# Minibinder mutations against an Actinomycetes YrdC-like domain-containing protein

Target: MFPNPAPLTHVVAALQARTVNEAKGRPAGQPVALWAHHPDTVQQLDGIWRLEPGPGATARRLLAERLLTLLVPVRGPAELPGWTQPAVKDGWMLMFGARWRPLRPLLDEHPVLYVSSANRTGRAPAASTADALAMFPATVPVLAVPPSGPAAEAERRTSGPRMATTTVRMHPDGRLELHRHGAQDRDFADAEEYLEHLRRGAR

Starting binder: MEEDIRAIEDFLRYADDPDELSPPALRALTRVLAALDAARGDPTFFDRFGDVLQNGGDLEEFLRDVVRRARRLQR

A model of the two together, with the target as the first chain:
């Protein structure tokens, strides 16, 4: 299901998952994606993912090189580090991996961050974002990735508000499945065309 | 507001790497972007920042435009 809330397609990041949920007006215990951008963090996560070795390398590349959200199966709850648990639901870990150059100084200071889309209904995004940042200095409002260029602009004018990132599920054997449509798959004819694009780029 | 604008100006003047925002400059930038978009009633400046992040746009040029617009808003 695609989020269609008013103009907020930004992301909110914080040092703790509850801080993200508070900024979005959600229950404190609601699962929140892990921002797995740091190489040391990804190395630790590789040890708890239930992926075959080849798929594990692909997951690392997708997180580093694509602007998507990835679901990956994980070991049982007793084997999970506490800091990963807010990102896990029903044995699947939700992750985002973008490592934008302008944000590297902040990202390097915080190998573990939690991130979600900054979607909310009925509030001006600029005022609410400023208030969240004033209360939670580790909160970073960054944009969800829209398609760019003339076609994307025309589609935006006719198709409505911005979308959150596409979510893709990776199964233990490396098979990819579109979990939720988002901005990254929008310009492809269907889910399989997008997933094939990911398979070729991940090489 | 003025403090945040000055923080961005200081980053532009003194930064060792103009393509990497210091955490203080990033916080100041975010507050200024929020104020600019609040004055407009839409997220135009946050959207532009996202485009710079994703597409590798000219961060320095963007920051200079943000400062220009923020200073105009103060008048």
């Amino acid at each position: 299901m695609f989020p269609n809330p008013a103009p907020l397609t930004h992301v909110v990041a914080a040092l703790q998952a509850r801080t993200v949920n508070e900024a979005k007006g959600r229950p404190a215990g609601q699962p929140v994606a892990l921002w797995a951008h740091h190489p040391d963090t990804v190395q630790q996560l590789d040890g708890i993912w239930r992926l075959e070795p080849g798929p594990g390398a692909t997951a690392r590349r997708l997180l580093a090189e694509r602007l998507l959200t990835l679901l990956v199966p994980v070991r049982g709850p007793a084997e999970l580090p506490g800091w990963t648990q807010p990102a896990v639901k029903d044995g699947w870990m939700l992750m985002f991996g973008a490592r934008w150059r302008p944000l590297r100084p902040l990202l390097d200071e915080h190998p573990v961050l939690y991130v979600s889309s900054a979607n909310r209904t009925g509030r001006a995004p600029a005022a609410s974002t400023a208030d969240a940042l004033a209360m939670f200095p580790a909160t970073v409002p960054v944009l969800a990735v829209p398609p760019s260029g003339p076609a994307a602009e025309a589609e935006r004018r006719t198709s409505g508000p911005r979308m959150a990132t596409t979510t893709v599920r990776m199964h233990p054997d490396g098979r990819l499945e579109l979990h939720r449509h988002g901005a990254q798959d929008r310009d492809f004819a269907d889910a399989e065309e997008y997933l094939e694009h990911l398979r070729r780029g991940a090489r | 507001m003025e403090e945040d604008i000055r923080a961005i100006e200081d980053f532009l003047r003194y930064a060792d790497d103009p393509d990497e925002l210091s955490p203080p400059a990033l916080r100041a930038l975010t507050r200024v972007l929020a104020a600019l978009d609040a004055a407009r009633g839409d997220p135009t400046f946050f959207d532009r920042f996202g485009d710079v992040l994703q597409n590798g746009g000219d961060l320095e040029e963007f920051l200079r435009d943000v400062v220009r617009r923020a200073r105009r808003l103060q008048r």

None of these binders has been made or assayed, and all structures and effects on binding are computed predictions.

## Binder helices 3 and 4

D51G+N55T+L59I is predicted to be deleterious relative to the starting binder, which remains the baseline. Binder Asp51 and Asn55 only graze target Pro146 and Ser148, while Leu59 rests on target Pro102. None of their replacements holds a steady contact, and the binder shifts, losing packing against target Pro105, Pro141 and His10.

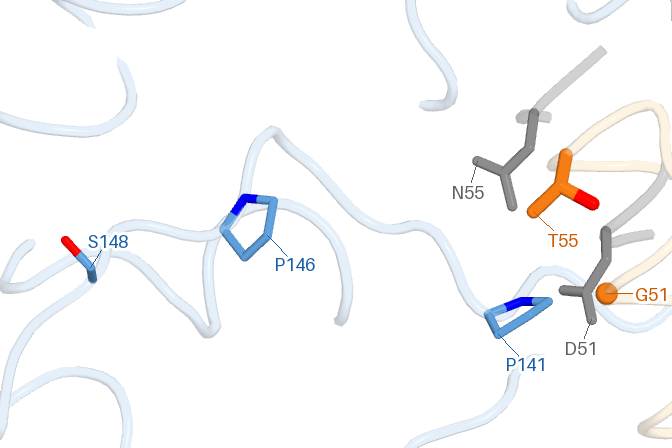
D51G and N55T near target Pro141, Pro146 and Ser148, with old side chains gray, new ones orange and target residues blue. Throughout, dashed lines are the polar contacts of just the one model drawn; a bond that most other predictions lack is treated as absent in the text.

## The loop before helix 2 and other sites facing the target

L21A+P23D+A34Q is predicted to be strongly deleterious. In the baseline, binder Leu21 makes a backbone hydrogen bond with target Pro102, Pro23 lies against target Pro105, and Ala34 has no steady partner. The variant cannot be placed confidently on the target. Trading nonpolar surface for charge may contribute, but the mutations cannot be separated.

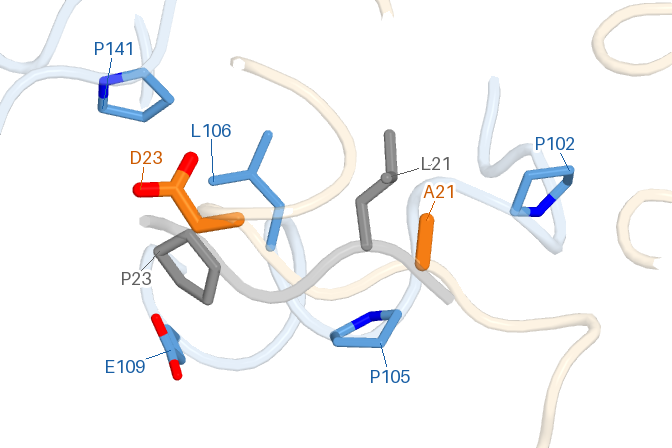
P23D and L21A with target Pro102, Pro105 and Leu106.

The next step, E20N+A34G+D51Q, is also predicted to be highly deleterious, with no reliable binding geometry. Binder Glu20 ordinarily forms a salt bridge with target Arg101 and packs against Arg104 and Pro105. Asparagine lacks its charge and reach, although glycine at position 34 could also weaken helix 2.

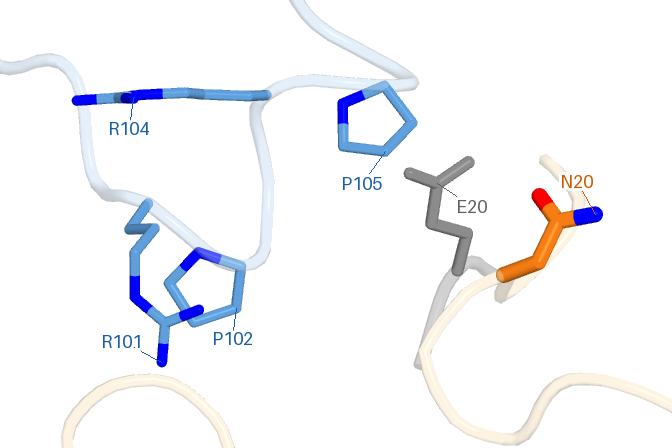
E20N beside target Arg101, Arg104 and Pro105.

G50D alone has a severely deleterious predicted effect. Binder Gly50 has no steady target contact, so lost interactions do not explain why the complex becomes uncertain. This spot on helix 3 may lack room for a side chain, especially a charged one.

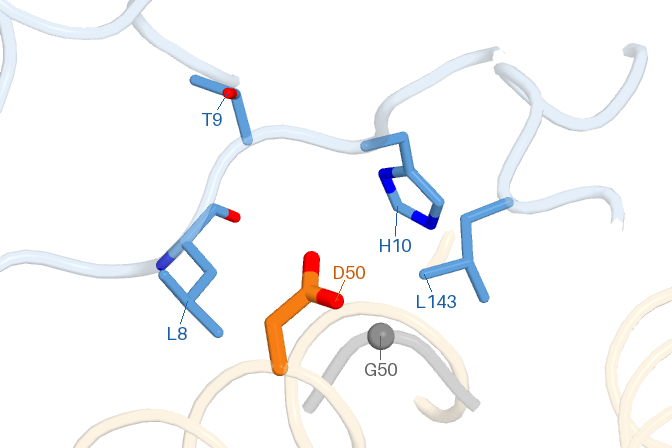
G50D near target Leu8, Thr9, His10 and Leu143.

R27F is predicted to be beneficial and becomes the baseline. Binder Arg27 has no lasting partner, whereas phenylalanine packs against target Leu106 and Pro141, a nonpolar patch that probably suits a ring better than a charge. As the binder resettles, its Pro23 also reaches Leu106, while its Thr30 leaves target Leu133 and Pro141.

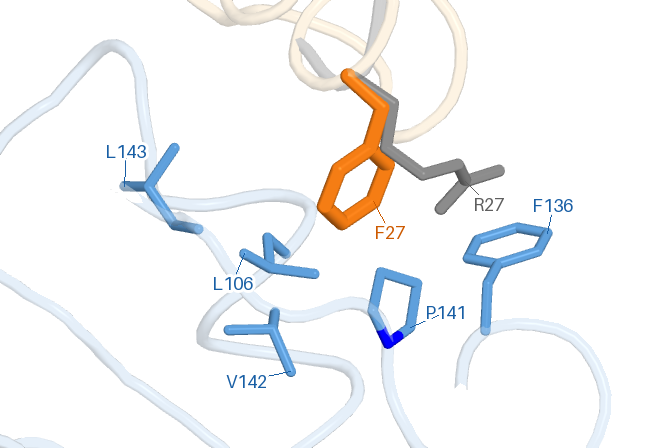
R27F near target Leu106, Phe136 and Pro141, with the old binder superimposed on the new pose.

For E20D, the prediction is strongly deleterious, and no dependable complex emerges. Aspartate keeps the charge of binder Glu20 but is one methylene shorter. That suggests the position needs length, both to reach target Arg101 and to lie along Arg104 and Pro105.

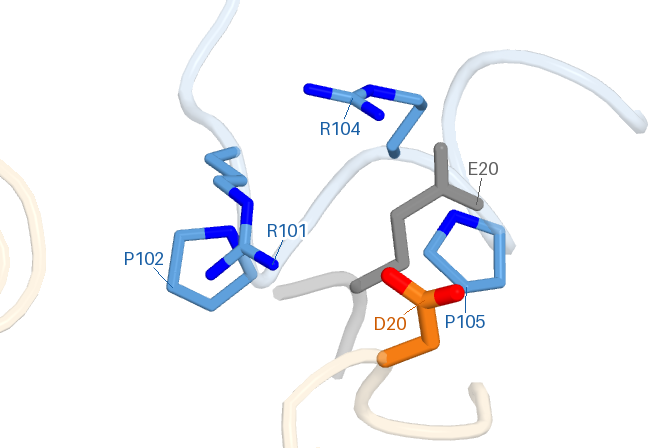
E20D with target Arg101, Arg104 and Pro105.

## The sides of the interface along helices 2 and 3

D19N+F46I is predicted to be neutral, so the baseline stands. Binder Asn19 still touches target Arg101 but loses the salt bridge made by Asp19, and binder Glu20 stops packing on that arginine. Binder Ile46 meets target Ala144, where phenylalanine met His10 and Pro146. Both positions appear to have some latitude.

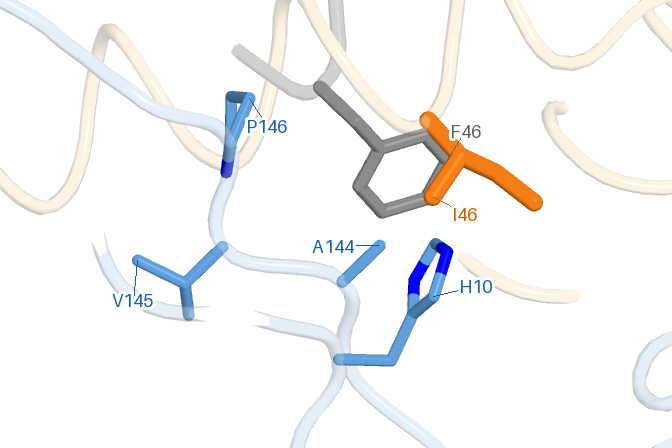
F46I among target His10, Ala144 and Pro146.

P23E+P43R is predicted to be deleterious. Binder Glu23 keeps target Leu106 and gains a hydrogen bond to His110, but gives up Pro105. Binder position 43, previously free, now packs against target His10 and Arg162, bringing two positive charges together. Repulsion there may outweigh the new contacts, though the binder also moves.

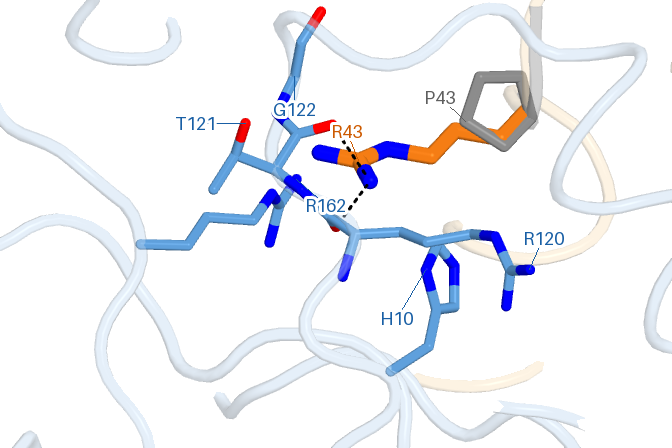
P43R near target His10 and Arg162, with the old binder overlaid on the new pose.

A beneficial effect is predicted for T30L+P43D, and both mutations are carried forward. Neither original residue has a steady partner in the baseline. In the shifted pose, binder Leu30 packs against target Leu133 and Asp43 just brushes target Arg162. Added hydrophobic contact and a compatible charge could each help.

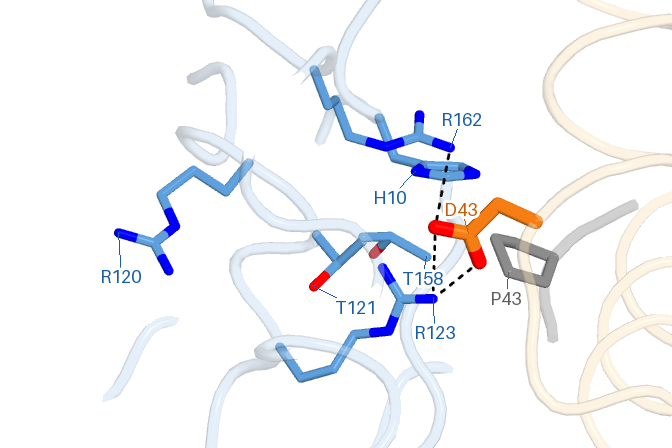
P43D near target His10 and Arg162.

F27S is predicted to be deleterious. Binder Phe27 has no steady contact in this baseline, and serine only skims target Phe136, so the contacts offer little explanation. The binder does move, hinting that a bulky side chain here helps seat helix 2.

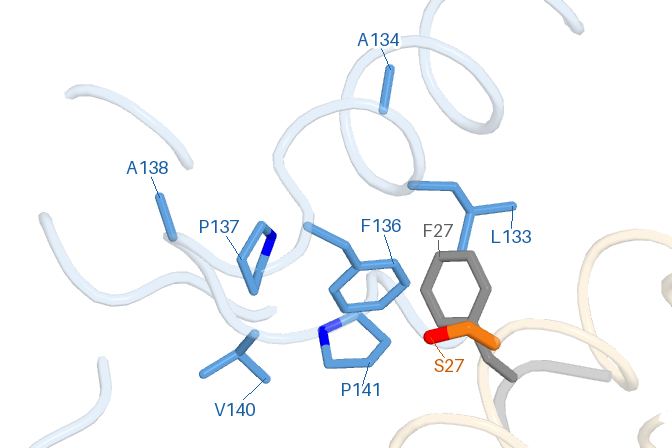
F27S near target Leu133, Phe136 and Pro141.

Y14H+P23I+E60Q is predicted to be beneficial and forms the new baseline. Binder Ile23 keeps proline's contacts with target Pro105 and Leu106 and extends to Glu109, while positions 14 and 60 stay off the target. The pose changes too: binder Phe49 and Leu53 reach target Pro3, and Gln54 hydrogen-bonds to target Trp100. Isoleucine's larger nonpolar surface is a plausible contributor, but it is not tried alone.

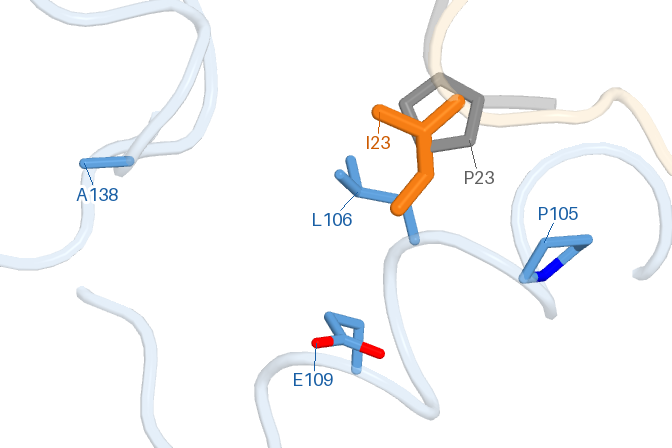
P23I against target Pro105, Leu106 and Glu109.

## Around target Pro102 and the target's N-terminus

L21Y+L30V is predicted to be severely deleterious, leaving the binder without a convincing placement. In the baseline, binder Leu21 supplies the backbone bond to target Pro102, and Leu30 now packs against target Phe2. Tyrosine might disturb the loop, or valine might fall short of Phe2.

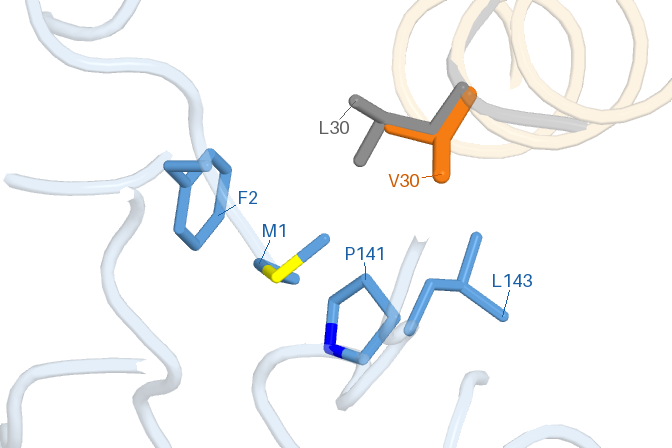
L30V near target Met1 and Phe2, with the variant superimposed on the baseline pose.

By itself, L21R is predicted to be strongly deleterious, again without a trustworthy complex. Arginine has the same backbone groups for bonding to target Pro102, so the side chain evidently matters. Binder Leu21 may hold the loop in the shape that this bond requires.

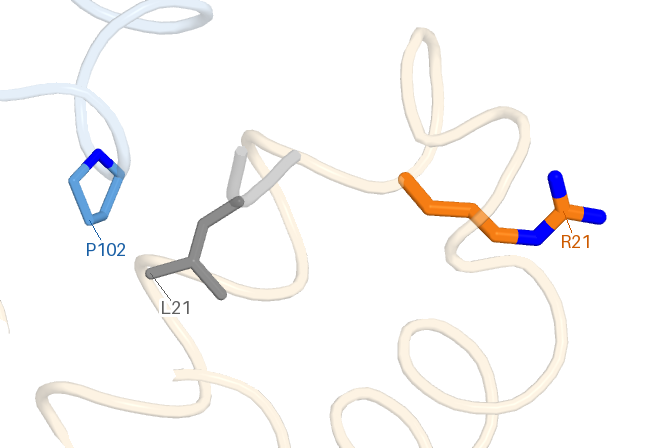
L21R beside target Pro102, with the variant overlaid on the baseline pose.

The predicted effect of F46Y is neutral, and phenylalanine stays. Binder Phe46 touches target Met1, Phe2, Pro3, His10 and Val145, of which tyrosine keeps only His10. The binder shifts, losing further packing on target Pro3 and Pro5, while its Gln54 gains target Leu67. These contacts with the target's N-terminus therefore seem dispensable.

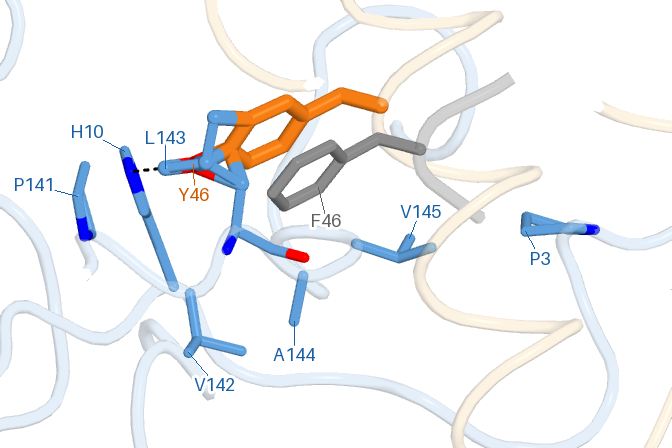
F46Y near target Pro3, His10 and Val145.

## The packing faces of helices 2, 3 and 4

F27L+D42N+D43S is predicted to be deleterious. Binder Phe27 now spans target Leu106, Phe136 and Pro141, whereas leucine keeps only Phe136 and picks up Leu133. Binder Asn42 and Ser43 make glancing contacts around target Pro147, and Ser43 lacks aspartate's loose approach to target Arg157. The hydrogen bond to target Trp100 also disappears. Either the smaller hydrophobe or the loss of two negative charges could be responsible.

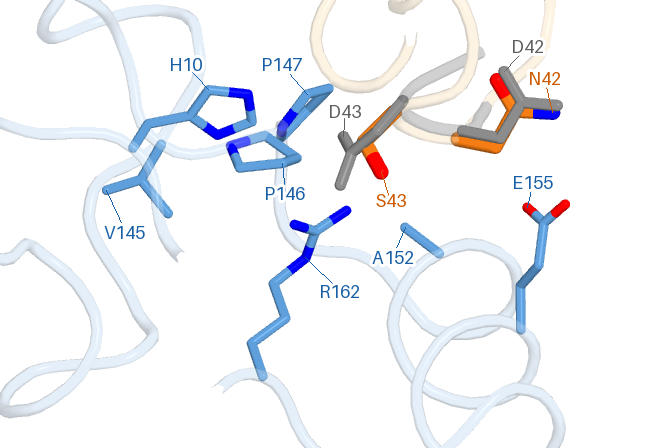
D43S and D42N near target Pro146, Pro147 and Arg162.

F27R+L30T+F62H, which restores two starting residues, is predicted to be deleterious. Binder Arg27 and Thr30 merely graze the target between Thr139 and Leu143, giving up the packing of Phe27 on its nonpolar patch and of Leu30 on target Phe2. This fits a preference for large hydrophobes on helix 2. Binder position 62 contacts the target in neither form, though histidine could affect the fold.

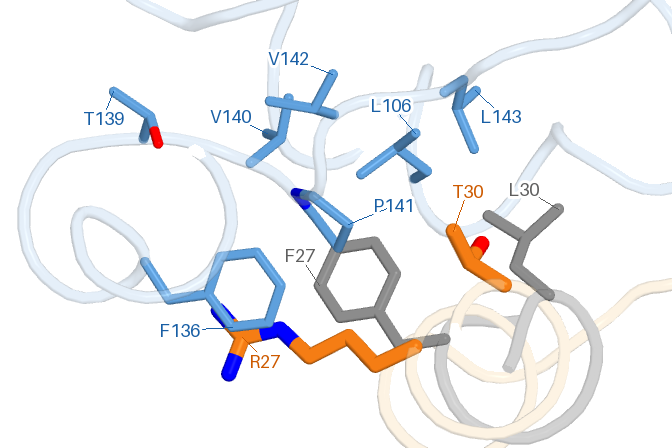
F27R and L30T near target Leu106, Phe136, Pro141 and Leu143.

The prediction for L21N+I23V+F46M is strongly deleterious, with no credible docked arrangement. The mutations alter the binder loop at target Pro102, shorten the side chain on target Pro105 and Leu106, and remove the ring at target His10. The earlier results at position 21 make L21N a suspect, without isolating it.

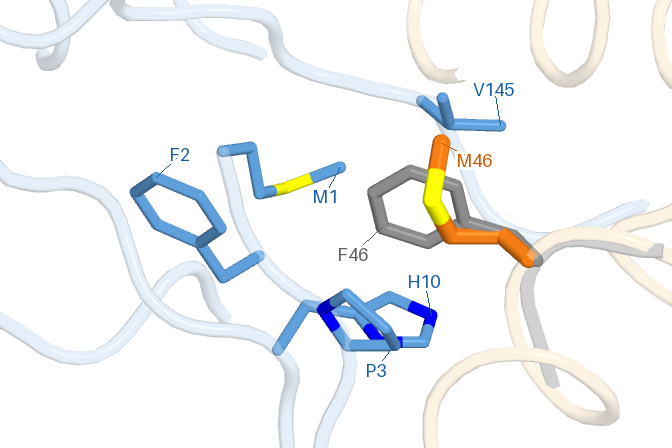
F46M near target Phe2, Pro3 and His10, with the variant superimposed on the baseline pose.

L26I+Q54W+L59F is predicted to be highly deleterious. Binder Ile26 retains target Leu103 and Leu106 but loses Phe2, and Phe59 stays on target Pro102. Binder Trp54 packs against target Leu67, surrendering glutamine's contact with Pro5 and its hydrogen bond to Trp100. The binder shifts, and its Glu20 loses the salt bridge to target Arg101, perhaps because the reshaped side chains displace the loop.

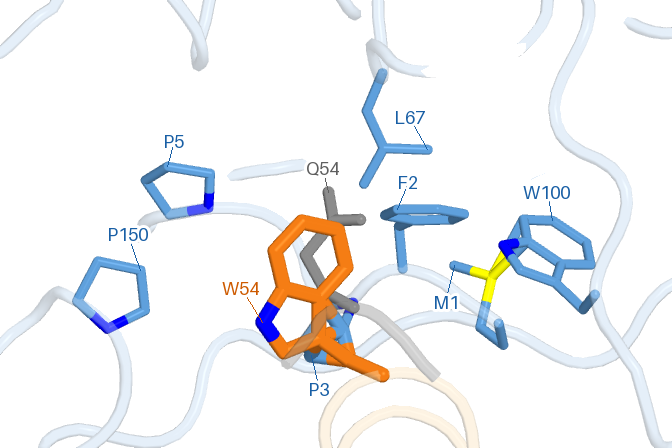
Q54W near target Pro5, Leu67 and Trp100.

## The complete interface

The best design carries Y14H+P23I+R27F+T30L+P43D+E60Q. It is predicted to be a large improvement on the start, with a confidently modelled interface.

Its sequence: MEEDIRAIEDFLRHADDPDELSIPALFALLRVLAALDAARGDDTFFDRFGDVLQNGGDLQEFLRDVVRRARRLQR

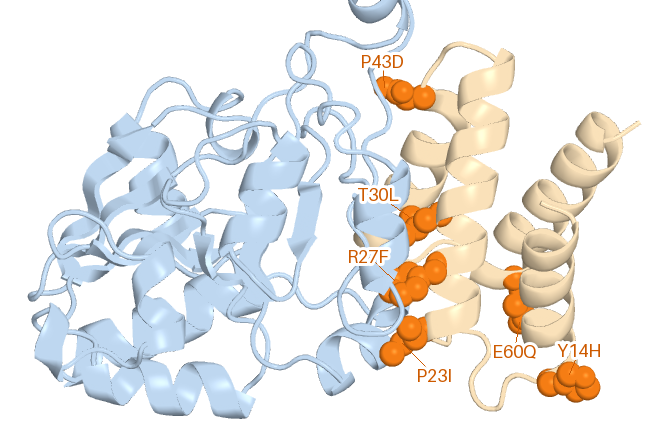
The whole complex, with the target pale blue, the binder pale orange and side chains that differ from the start as orange spheres.

The predictions favor an acidic binder loop facing target Arg101 and Arg104. Glu20 needs its length and probably its charge, supported by Asp17 and the more replaceable Asp19. Beside it, binder Leu21 is best left to maintain the backbone bond to target Pro102.

On helix 2, they favor substantial hydrophobes: binder Ile23 on target Pro105 and Leu106, Leu26 on Leu103 and Leu106, Phe27 across Leu106, Phe136 and Pro141, and Leu30 on Phe2. Further along, binder Leu53 and Leu59 cover target Pro102, Gln54 hydrogen-bonds to target Trp100, and Asp47 pairs with target Arg162. Binder position 46 accepts some variation.

The predictions argue against shortening binder Glu20, replacing Leu21, putting aspartate at Gly50, or placing a small polar or charged residue at position 27. Less certainly, they disfavor positive charge near target Arg162 and added bulk at binder positions 54 and 59 together.